Target: DUF1795 domain-containing protein from Coriobacteriaceae (possibly one domain of it), sequence: MDTTMIVSVDDVRLAVPADFRPMNSDEISGHYGSFKLNEAFIQDADRAYLAIQFGEQALGQDGVTQRIDECERVYRRMSPGFVMGEKRLYTGGDAETAALSFKSNALDRDLLNMLAISSMAGKELFLLLTCNIEDAQRYIPIFTAMVESLRLESTDC
Starting binder, a 66-residue minibinder: MKTKKEKIKEFLKKIKENPEEFKEVLLNSDSLAYPPVYALFKDNPELREEFVKEILKEYKKLKEEE

Predicted complex (target, then binder):
């Protein structure tokens, strides 16, 4: 359960649970539509999903709090069944990361959504982990560990 | 627990209450800055067909009341 694998996205690395597998293109299209994700993973047994994407905007480390607040406004207004969870700031690694969690409704289930925005070498990086609301106790620590594992390959060796 | 029909009504309510953000979400639905749930309607023909029909009905009613 605590076994992880290292996932690389450009020069960024993070630890992802080893029981997450890459989604194929049909699965990505069916879940995320035409989103241009860098990586997408599924945990088949729990139907938990992880999406990783570099955004198009430059983002400095001092901007992550404002950026997550901007995204929160859209997610709140447009996510059916939105119930705000927690906001959190992560400052202990190569990146400053802001995160928020919220409940929402999918047609076949109710979801916990965990969104993180990192400043990685001046670029914004999104992480979105989505799971059944019933699995929150399992996935909140998993999401936290993934965010805390974010690092740049080009940092000092 | 909410039915599928009740959940579709909640999606429609969000759209009707926030028309400019809905347009922005659809136009920019390749970024996680926006909720991916609407991308599902965009690329799921069965749900999109039901969804579009409901939207067009409501839009036509609003236009006729003006």
């Amino acid at each position: 359960m605590d076994t992880t694998m290292i996932v690389s996205v450009d020069d960024v690395r993070l630890a992802v649970p080893a029981d997450f597998r890459p989604m194929n293109s049909d699965e990505i299209s069916g879940h995320y539509g035409s989103f241009k994700l860098n990586e997408a993973f599924i945990q088949d047994a729990d139907r938990a999903y992880l999406a990783i994407q570099f955004g198009e905007q430059a983002l400095g480390q001092d901007g992550v709090t404002q950026r997550i607040d901007e995204c929160e406004r859209v997610y709140r207004r447009m996510s059916p069944g939105f119930v705000m969870g927690e906001k959190r700031l992560y400052t202990g690694g190569d990146a400053e990361t802001a995160a928020l969690s919220f409940k929402s409704n999918a047609l076949d289930r109710d979801l916990l959504n965990m969104l993180a925005i990192s400043s990685m070498a001046g670029k914004e990086l999104f992480l979105l982990l989505t799971c059944n609301i019933e699995d929150a106790q399992r996935y909140i620590p998993i999401f936290t560990a993934m965010v805390e594992s974010l690092r740049l390959e080009s940092t000092d060796c | 627990m909410k039915t599928k029909k009740e959940k579709i009504k909640e999606f429609l309510k969000k759209i009707k209450e926030n028309p400019e953000e809905f347009k922005e979400v659809l136009l920019n639905s390749d970024s996680l800055a926006y909720p991916p749930v609407y991308a599902l309607f965009k690329d799921n023909p069965e749900l999109r067909e039901e969804f579009v029909k409901e939207i067009l009905k409501e839009y036509k009613k609003l236009k006729e009341e003006e």

All structures and changes in binding described here are a computational model's predictions; none has been observed in an experiment.

## Trial 1: Ser29Val

The substitution Ser29Val leaves the modelled interaction about as strong as before, so the starting binder remains the working design. Ser29 sits in the loop before the binder's third helix and only grazes the target's Ser34 and Phe35. Val29 does the same. Elsewhere, binder residues Val25, Asp30 and Ala39 gain contact with target Met78, Lys36 and His31, while Lys14 loses Met78. A likely reason for the small effect is that neither side chain is much engaged.

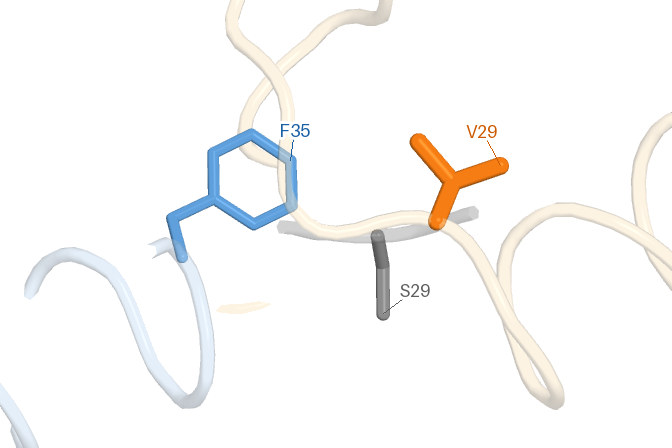
Close-up of Ser29Val near target Phe35, with the old side chain in gray, the new one in orange and the target in blue. In every panel, a dashed line is a polar contact in that particular model; the discussion ignores those that don't recur across predictions.

## Trial 2: Ser29Val + Ser31His

With Ser29Val and Ser31His together, the modelled interaction gets weaker, and neither is kept. In the working design, binder Ser31 lightly touches target Phe35, Gln53 and Phe126. With both substitutions, the model no longer settles on a reliable placement for the binder, so there are no new contacts to interpret. Ser29Val alone changes little, which points to His31 as the likelier problem; its larger ring may be hard to fit in this loop.

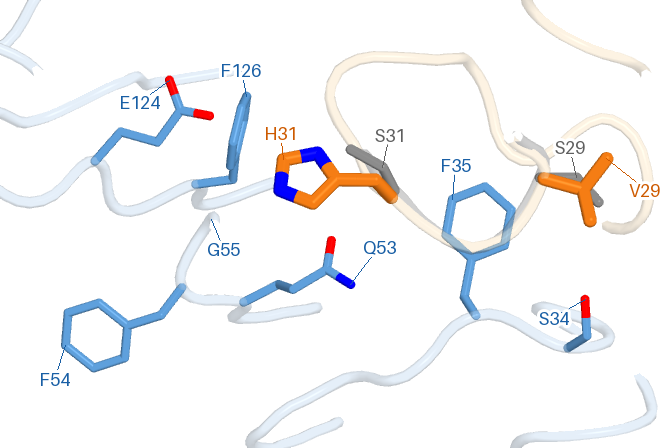
Close-up of Ser29Val and Ser31His, with target residues including Phe35, Gln53 and Phe126.

## Trial 3: Tyr38Asp

Tyr38Asp weakens the modelled interaction, and Tyr38 stays. This residue is on the binder's third helix, where its side chain hydrogen-bonds to the backbone of target Met78 and lies against that residue. The Asp38 variant has no dependable predicted placement. A plausible reason is that aspartate, small and charged, cannot replace the broad aromatic surface of tyrosine beside a greasy methionine.

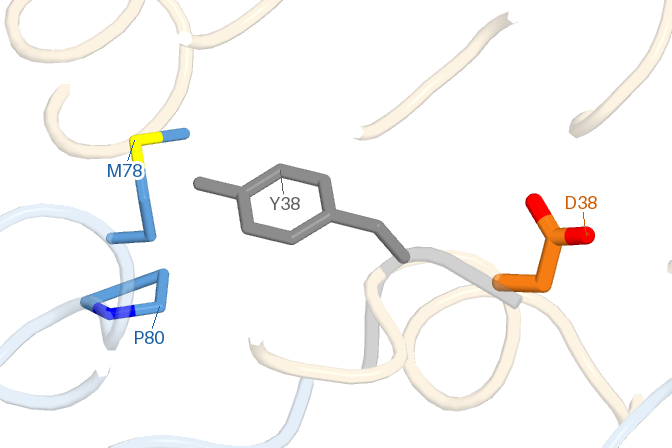
Close-up of Tyr38Asp, the variant laid onto the earlier design's pose, with target Met78 and Pro80.

## Trial 4: Leu47Phe

Leu47Phe makes no real difference to the modelled interaction, and the working design keeps Leu47. The position lies on the binder's fourth helix, at the margin of the interface. Leu47 just reaches target Leu107, whereas Phe47 has no lasting contact with the target. So little contact existed to begin with that its loss probably costs little.

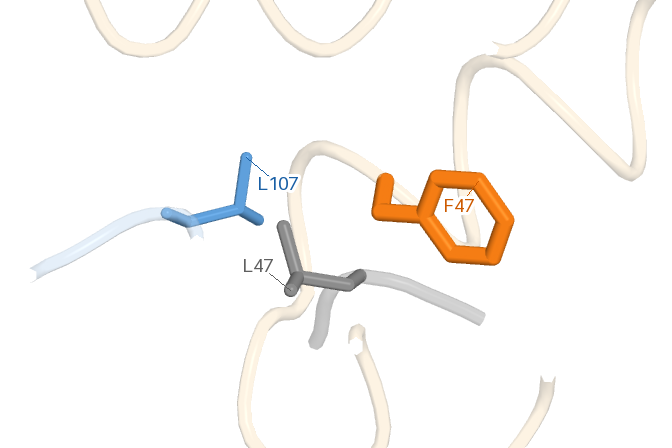
Close-up of Leu47Phe, the old binder laid onto the new pose, with target Leu107.

## Trial 5: Ala33Pro

Ala33Pro makes the modelled interaction much weaker and is dropped. Ala33 belongs to the loop leading into the third helix, and its small side chain rests against target Phe126. With Pro33, the model finds no trustworthy placement. Proline is bulkier than alanine and restricts the backbone, so it may prevent the loop from taking the shape it needs here.

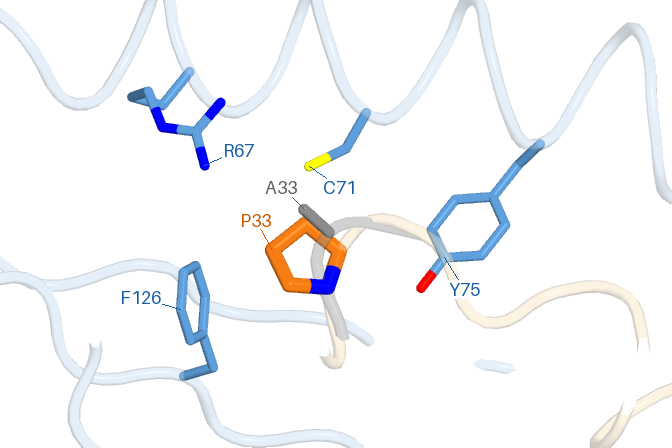
Close-up of Ala33Pro, with target Arg67, Cys71, Tyr75 and Phe126.

## Trial 6: Phe11Ile

Phe11Ile gives a modelled interaction of nearly the same strength, and Phe11 is retained. On the binder's first helix, both Phe11 and Ile11 lie against target Pro80. Around them, binder Glu10 gains contact with Pro80 and a side-chain hydrogen bond to the backbone of Gly81, and Val25 gains Met78, while Lys14 gives up Met78. The match probably reflects that both side chains are hydrophobic and large enough to cover the proline.

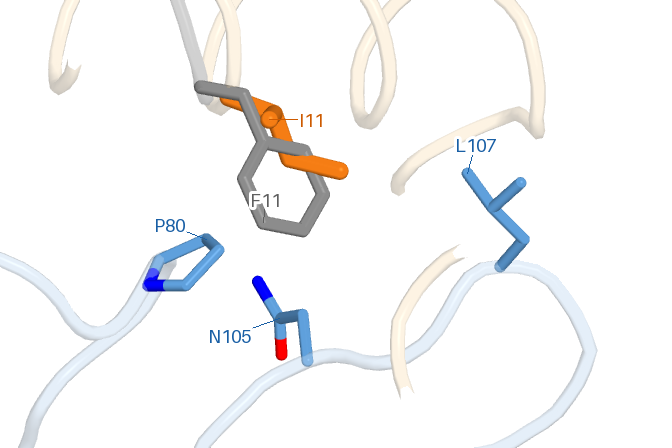
Close-up of Phe11Ile, with target Pro80, Asn105 and Leu107.

## Trial 7: Leu32Tyr + Tyr38Glu

Leu32Tyr and Tyr38Glu together greatly weaken the modelled interaction, and both are left out. Leu32, in the binder's loop, is surrounded by target Phe35, Leu37, Ala51, Gln53, Phe126 and Leu128, and its backbone hydrogen-bonds to Gln53 and Tyr75. Tyr38 contacts Met78. The double variant has no reliable placement. A charged Glu38 may suit its surroundings as poorly as Asp38 does, but this trial cannot divide the loss between the two positions.

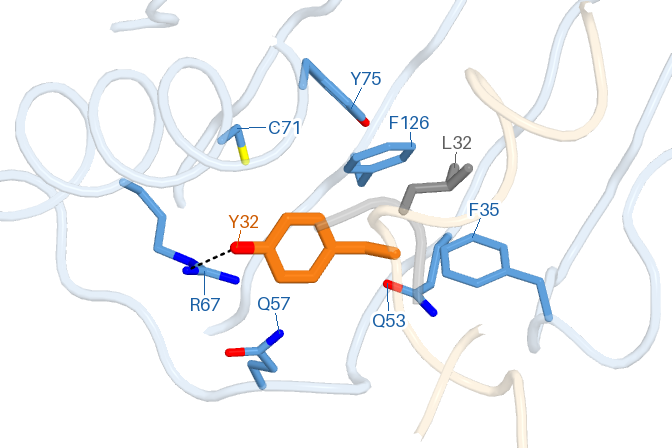
Close-up of Leu32Tyr, with target residues including Phe35, Gln53, Tyr75 and Phe126.

## Trial 8: Leu40Phe

Leu40Phe makes the modelled interaction stronger and is carried forward into the working design. On the third helix, Leu40 merely brushes target Gly30. Phe40 lies against Pro80, Asn105, Ala106 and Leu107, and a backbone-to-backbone hydrogen bond joins it to Leu107. Binder Asp30 also gains a salt bridge with target Lys36, and Val25 touches Met78, though Asn18 loses Arg77. The larger aromatic ring probably helps by covering more of this largely hydrophobic patch.

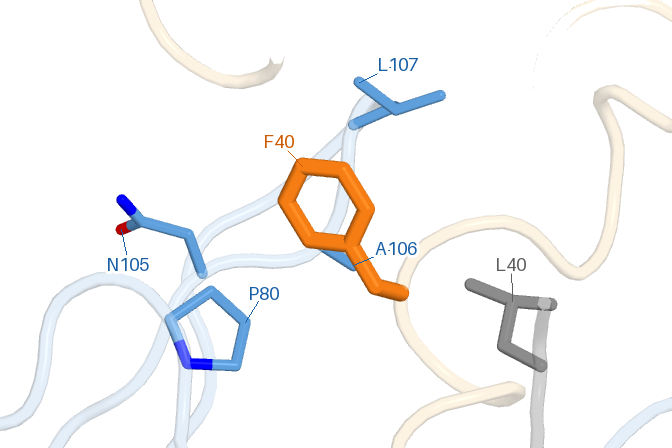
Close-up of Leu40Phe, the old binder laid onto the new pose, with target Pro80, Asn105, Ala106 and Leu107.

## Trial 9: Asn18Phe

Asn18Phe, now tested beside Phe40, weakens the modelled interaction, so Asn18 stays. In the loop between the first two helices, Asn18 skims target Arg77, and Phe18 makes fuller contact with it. Binder Lys4 and Glu21 gain salt bridges with target Asp108 and Arg73, and Lys7 gains a hydrogen bond to the backbone of Leu107. Against that, Val25 leaves Met78, and the backbones of Leu32 and Tyr34 lose their hydrogen bonds to Tyr75. These mixed changes do not clearly explain the result.

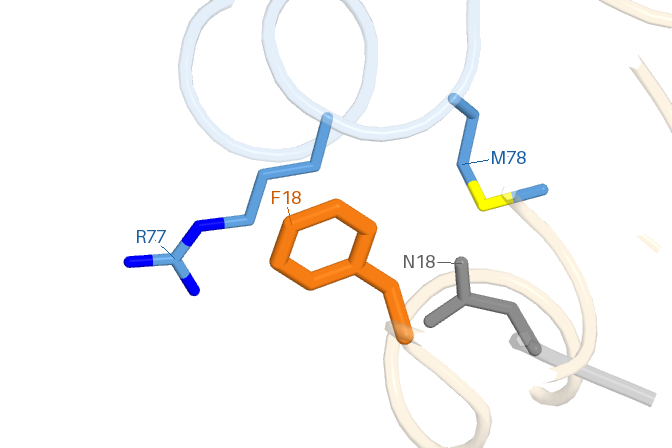
Close-up of Asn18Phe, with target Arg77 and Met78.

## Trial 10: Val25Ile + Phe40Tyr

The pair Val25Ile and Phe40Tyr costs the modelled interaction much of its strength, and neither is kept. Ile25, on the second helix, still touches target Met78 as Val25 does. Tyr40 hydrogen-bonds to Ser79 and keeps Pro80 and the backbone bond with Leu107, but loses its packing against Asn105, Ala106 and Leu107. Binder Lys7 also loses its salt bridge with Asp110. The polar hydroxyl of tyrosine may suit this patch less well, though the pairing leaves the share of each substitution open.

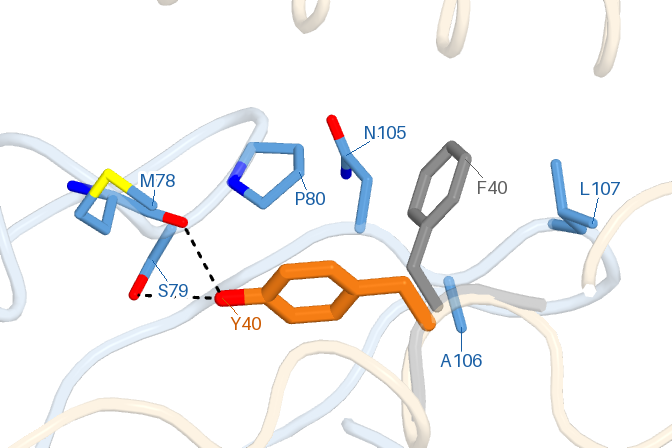
Close-up of Phe40Tyr, with target residues including Ser79, Pro80, Asn105 and Leu107.

## Trial 11: Phe11Thr

Phe11Thr produces a much weaker modelled interaction, and Phe11 remains. Where Phe11 lies firmly against target Pro80, Thr11 scarcely meets it. Binder Ala39 loses its contact and backbone hydrogen bond with target His31, and Lys14 loses Ser79; Asn18 gains contact with Arg77. Threonine is smaller and more polar than either phenylalanine or the isoleucine tried earlier, so it probably covers the proline too poorly.

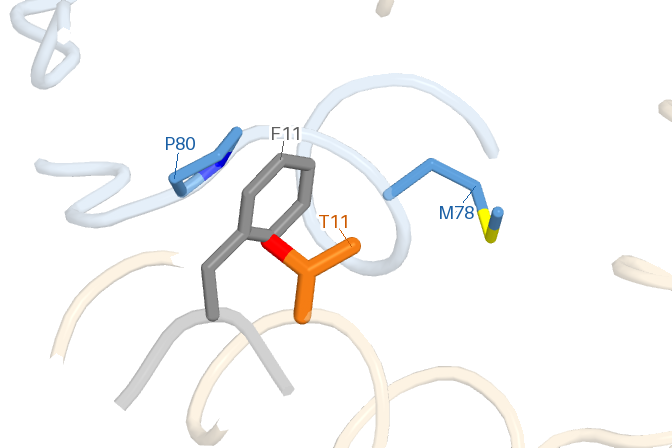
Close-up of Phe11Thr, with target Met78 and Pro80.

## Trial 12: Pro35Met

Pro35Met brings no appreciable change in the modelled interaction, and Pro35 is kept. At the start of the third helix, Pro35 touches target Tyr75 and Met78, while Met35 turns to Tyr32 and Leu128. Binder Lys7 and Glu10 gain hydrogen bonds to the backbones of Leu107 and Gly81, but Asp30 loses its backbone bond with Lys36 and Val25 loses Met78. One set of hydrophobic contacts replaces another, which may be why the balance holds.

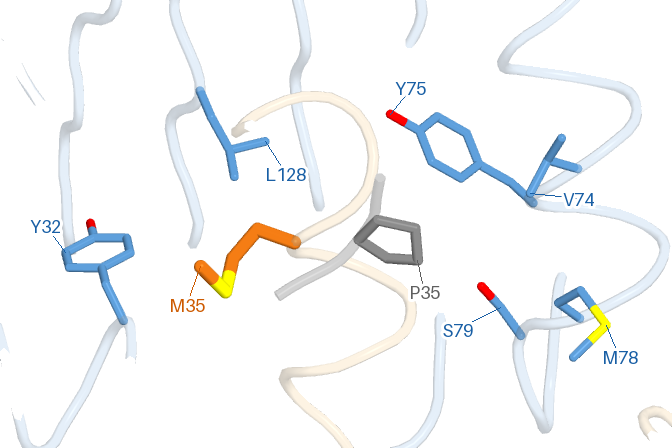
Close-up of Pro35Met, with target residues including Tyr32, Tyr75, Met78 and Leu128.

## Trial 13: Lys4Glu

Lys4Glu strengthens the modelled interaction and joins Phe40 in the working design. The position is near the beginning of the first helix, and both Lys4 and Glu4 rest against target Leu107. The only other listed changes are losses: binder Phe41 and Asn44 no longer touch Leu107. The contacts therefore do not explain the gain, and the reversal of charge brings no new salt bridge with the target.

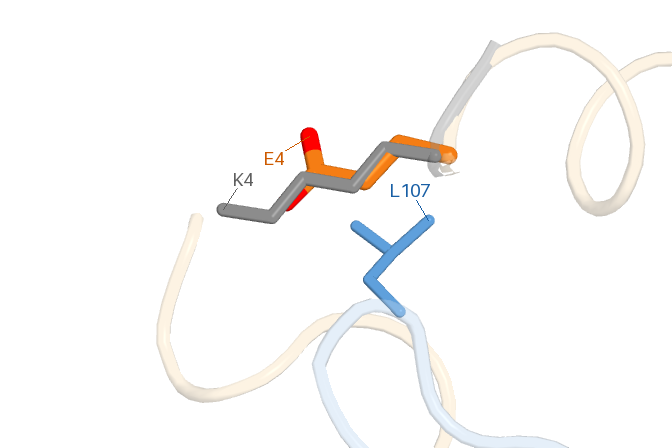
Close-up of Lys4Glu, with target Leu107.

## Trial 14: Phe51Ala

Phe51Ala weakens the modelled interaction, and Phe51 stays. Neither side chain at this position on the fourth helix has lasting contact with the target. The one listed change is that binder Asp30 is no longer close to the like-charged target Glu56, which should not hurt. The cause may instead lie within the binder, where losing a large hydrophobic side chain could loosen the packing between helices.

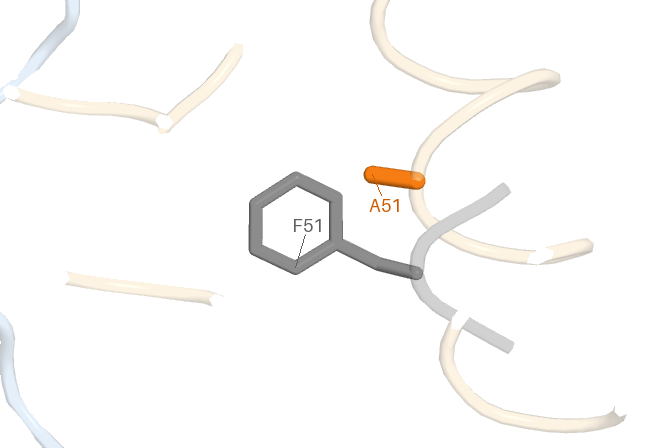
Close-up of Phe51Ala, where no target residue is close enough to be drawn.

## Trial 15: Ala33Leu

Ala33Leu also makes the modelled interaction weaker, and Ala33 is retained. Leu33 exchanges alanine's contact with target Phe126 for contacts with Cys71, Val74 and Tyr75. Binder Pro35 gains Tyr32 and Leu128, and Asn18 gains Arg77. However, the backbone of Asp30 loses hydrogen bonds to Lys36 and Gln53, and Lys14 leaves Pro80. The extra bulk may push the loop out of its preferred position, outweighing the added hydrophobic contact.

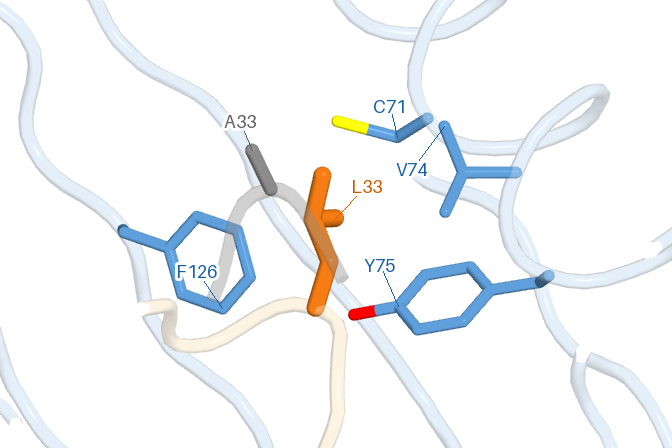
Close-up of Ala33Leu, the old binder laid onto the new pose, with target Cys71, Val74, Tyr75 and Phe126.

## Trial 16: Asn18Phe + Lys42Ile

Asn18Phe and Lys42Ile together make the modelled interaction stronger, and both enter the working design beside Phe40 and Glu4. Phe18 again lies against target Arg77. In the loop after the third helix, Lys42 touches Leu107 and Asp108, while Ile42 reaches Tyr49 and Leu111. Binder Lys2 gains a hydrogen bond to Asn105, and Glu10 one to the backbone of Gly81. Val25 loses Met78, and the backbones of Leu32 and Tyr34 lose their bonds to Tyr75, as in the earlier Phe18 trial.

Isoleucine's hydrophobic side chain plausibly suits Tyr49 and Leu111. Still, Lys42Ile is never tested alone, and the earlier Phe18 trial precedes Glu4, so the gain belongs to the combination.

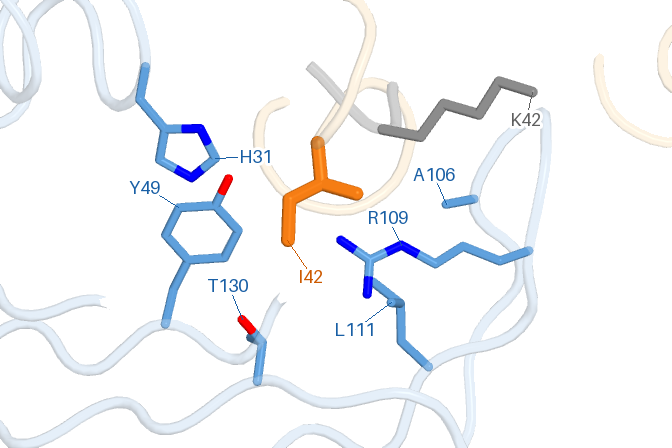
Close-up of Lys42Ile, the old binder laid onto the new pose, with target residues including Tyr49, Arg109 and Leu111.

## Trial 17: Phe40His

Phe40His weakens the modelled interaction, so Phe40 stays. His40 still meets target Pro80 and Leu107, keeps the backbone bond with Leu107, and adds a side-chain hydrogen bond to the backbone of Asn105. Nearby, binder Lys2 loses its hydrogen bond to Asn105, and Lys7 loses both its contact with Asn105 and its salt bridge with Asp110. A more polar ring probably fits this patch less well than phenylalanine, even with an added hydrogen bond.

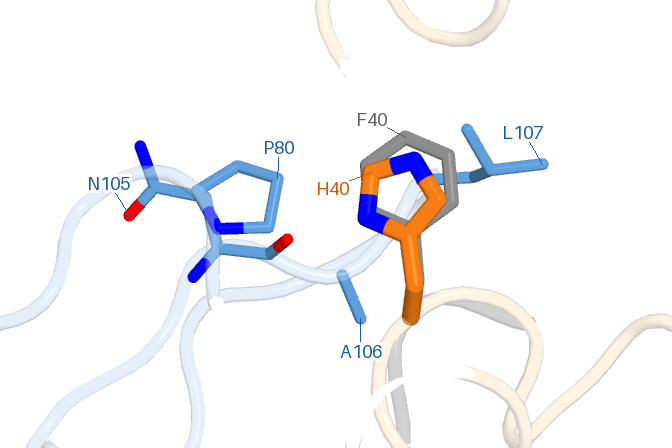
Close-up of Phe40His, with target Pro80, Asn105, Ala106 and Leu107.

## Trial 18: Tyr38Gln

Tyr38Gln leaves the modelled interaction far weaker, and Tyr38 is kept. In the present working design, Tyr38 hydrogen-bonds to target His31 and lies against His31, Tyr32, Phe35 and Leu128. Gln38 bonds to the backbone of His31 and keeps Tyr32 and Phe35, but loses the packing on His31 and Leu128. New hydrogen bonds from binder Ile42 and Arg48 to the target do not make up for it. Glutamine has no aromatic ring, which probably leaves this pocket poorly filled.

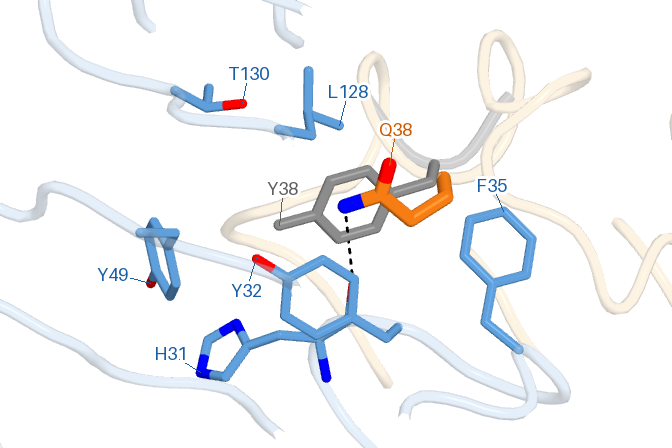
Close-up of Tyr38Gln, with target residues including His31, Tyr32, Phe35 and Leu128.

## Trial 19: Lys61Glu

Lys61Glu has little effect on the modelled interaction, and Lys61 remains. The position is near the end of the fourth helix, and neither lysine nor glutamate has lasting contact with the target. No other contact change is listed, so even a reversal of charge seems to matter little this far from the interface.

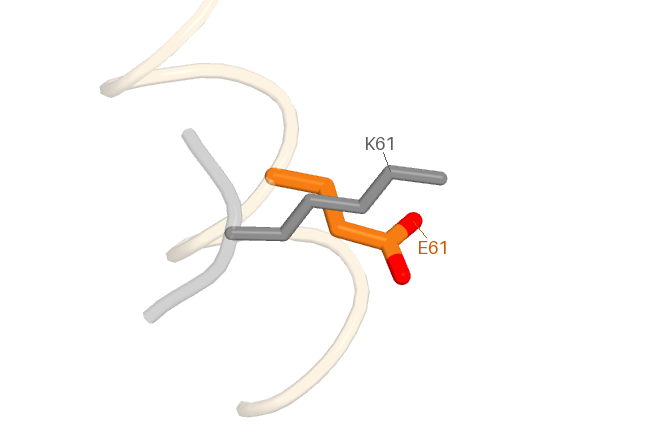
Close-up of Lys61Glu, where no target residue is close enough to be drawn.

## The final design

The best design overall carries Lys4Glu + Asn18Phe + Leu40Phe + Lys42Ile, and its modelled interaction is far stronger than that of the starting binder.

Final binder: MKTEKEKIKEFLKKIKEFPEEFKEVLLNSDSLAYPPVYAFFIDNPELREEFVKEILKEYKKLKEEE

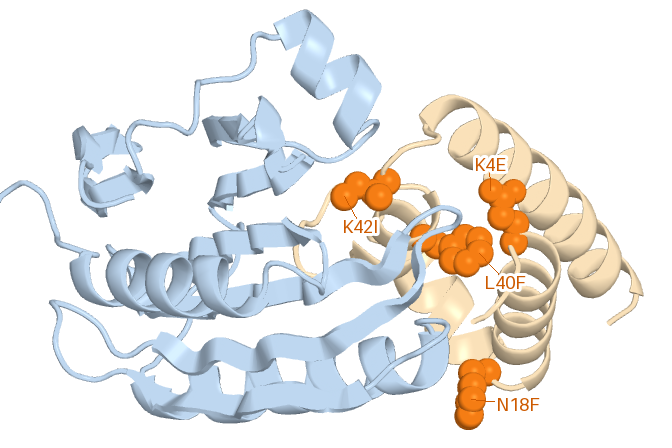
The whole final complex, with the target in pale blue, the binder in pale orange and the side chains that differ from the start as orange spheres.

## What this target wants from a binder

The predictions favor a hydrophobic core with charged contacts around it. Binder Leu32 sits among target Phe35, Leu37, Ala51, Ile52, Phe126 and Leu128, and a greasy side chain looks suitable there; tyrosine fails only in a pair, so the case against it is incomplete. Position 38 favors tyrosine: aspartate and glutamine each weaken the prediction, and glutamate does so alongside another substitution.

Position 40 favors phenylalanine, which covers target Pro80 and Leu107. Leucine and histidine do less well, and tyrosine does poorly in a pair. Position 11 needs a sizeable hydrophobic side chain against Pro80; phenylalanine and isoleucine serve about equally, but threonine does not. Position 33 should stay small, since both proline and leucine are unfavorable.

Around this core, binder Lys7 pairs with target Asp110, Glu21 with Arg73 and Arg77, Glu24 with Arg73, and Asp43 with Arg47 and Arg109. Keeping these opposite charges matched is sensible, though none of the four positions is itself tested. Glu4 is favored over lysine for reasons the contacts do not show. Phe18 and Ile42 are favored together, while Phe18 without Ile42 does worse in an earlier design.

The main things to avoid are polar or charged replacements at the aromatic positions 38 and 40, added bulk at position 33, and the loss of Phe51, which may support the binder from within.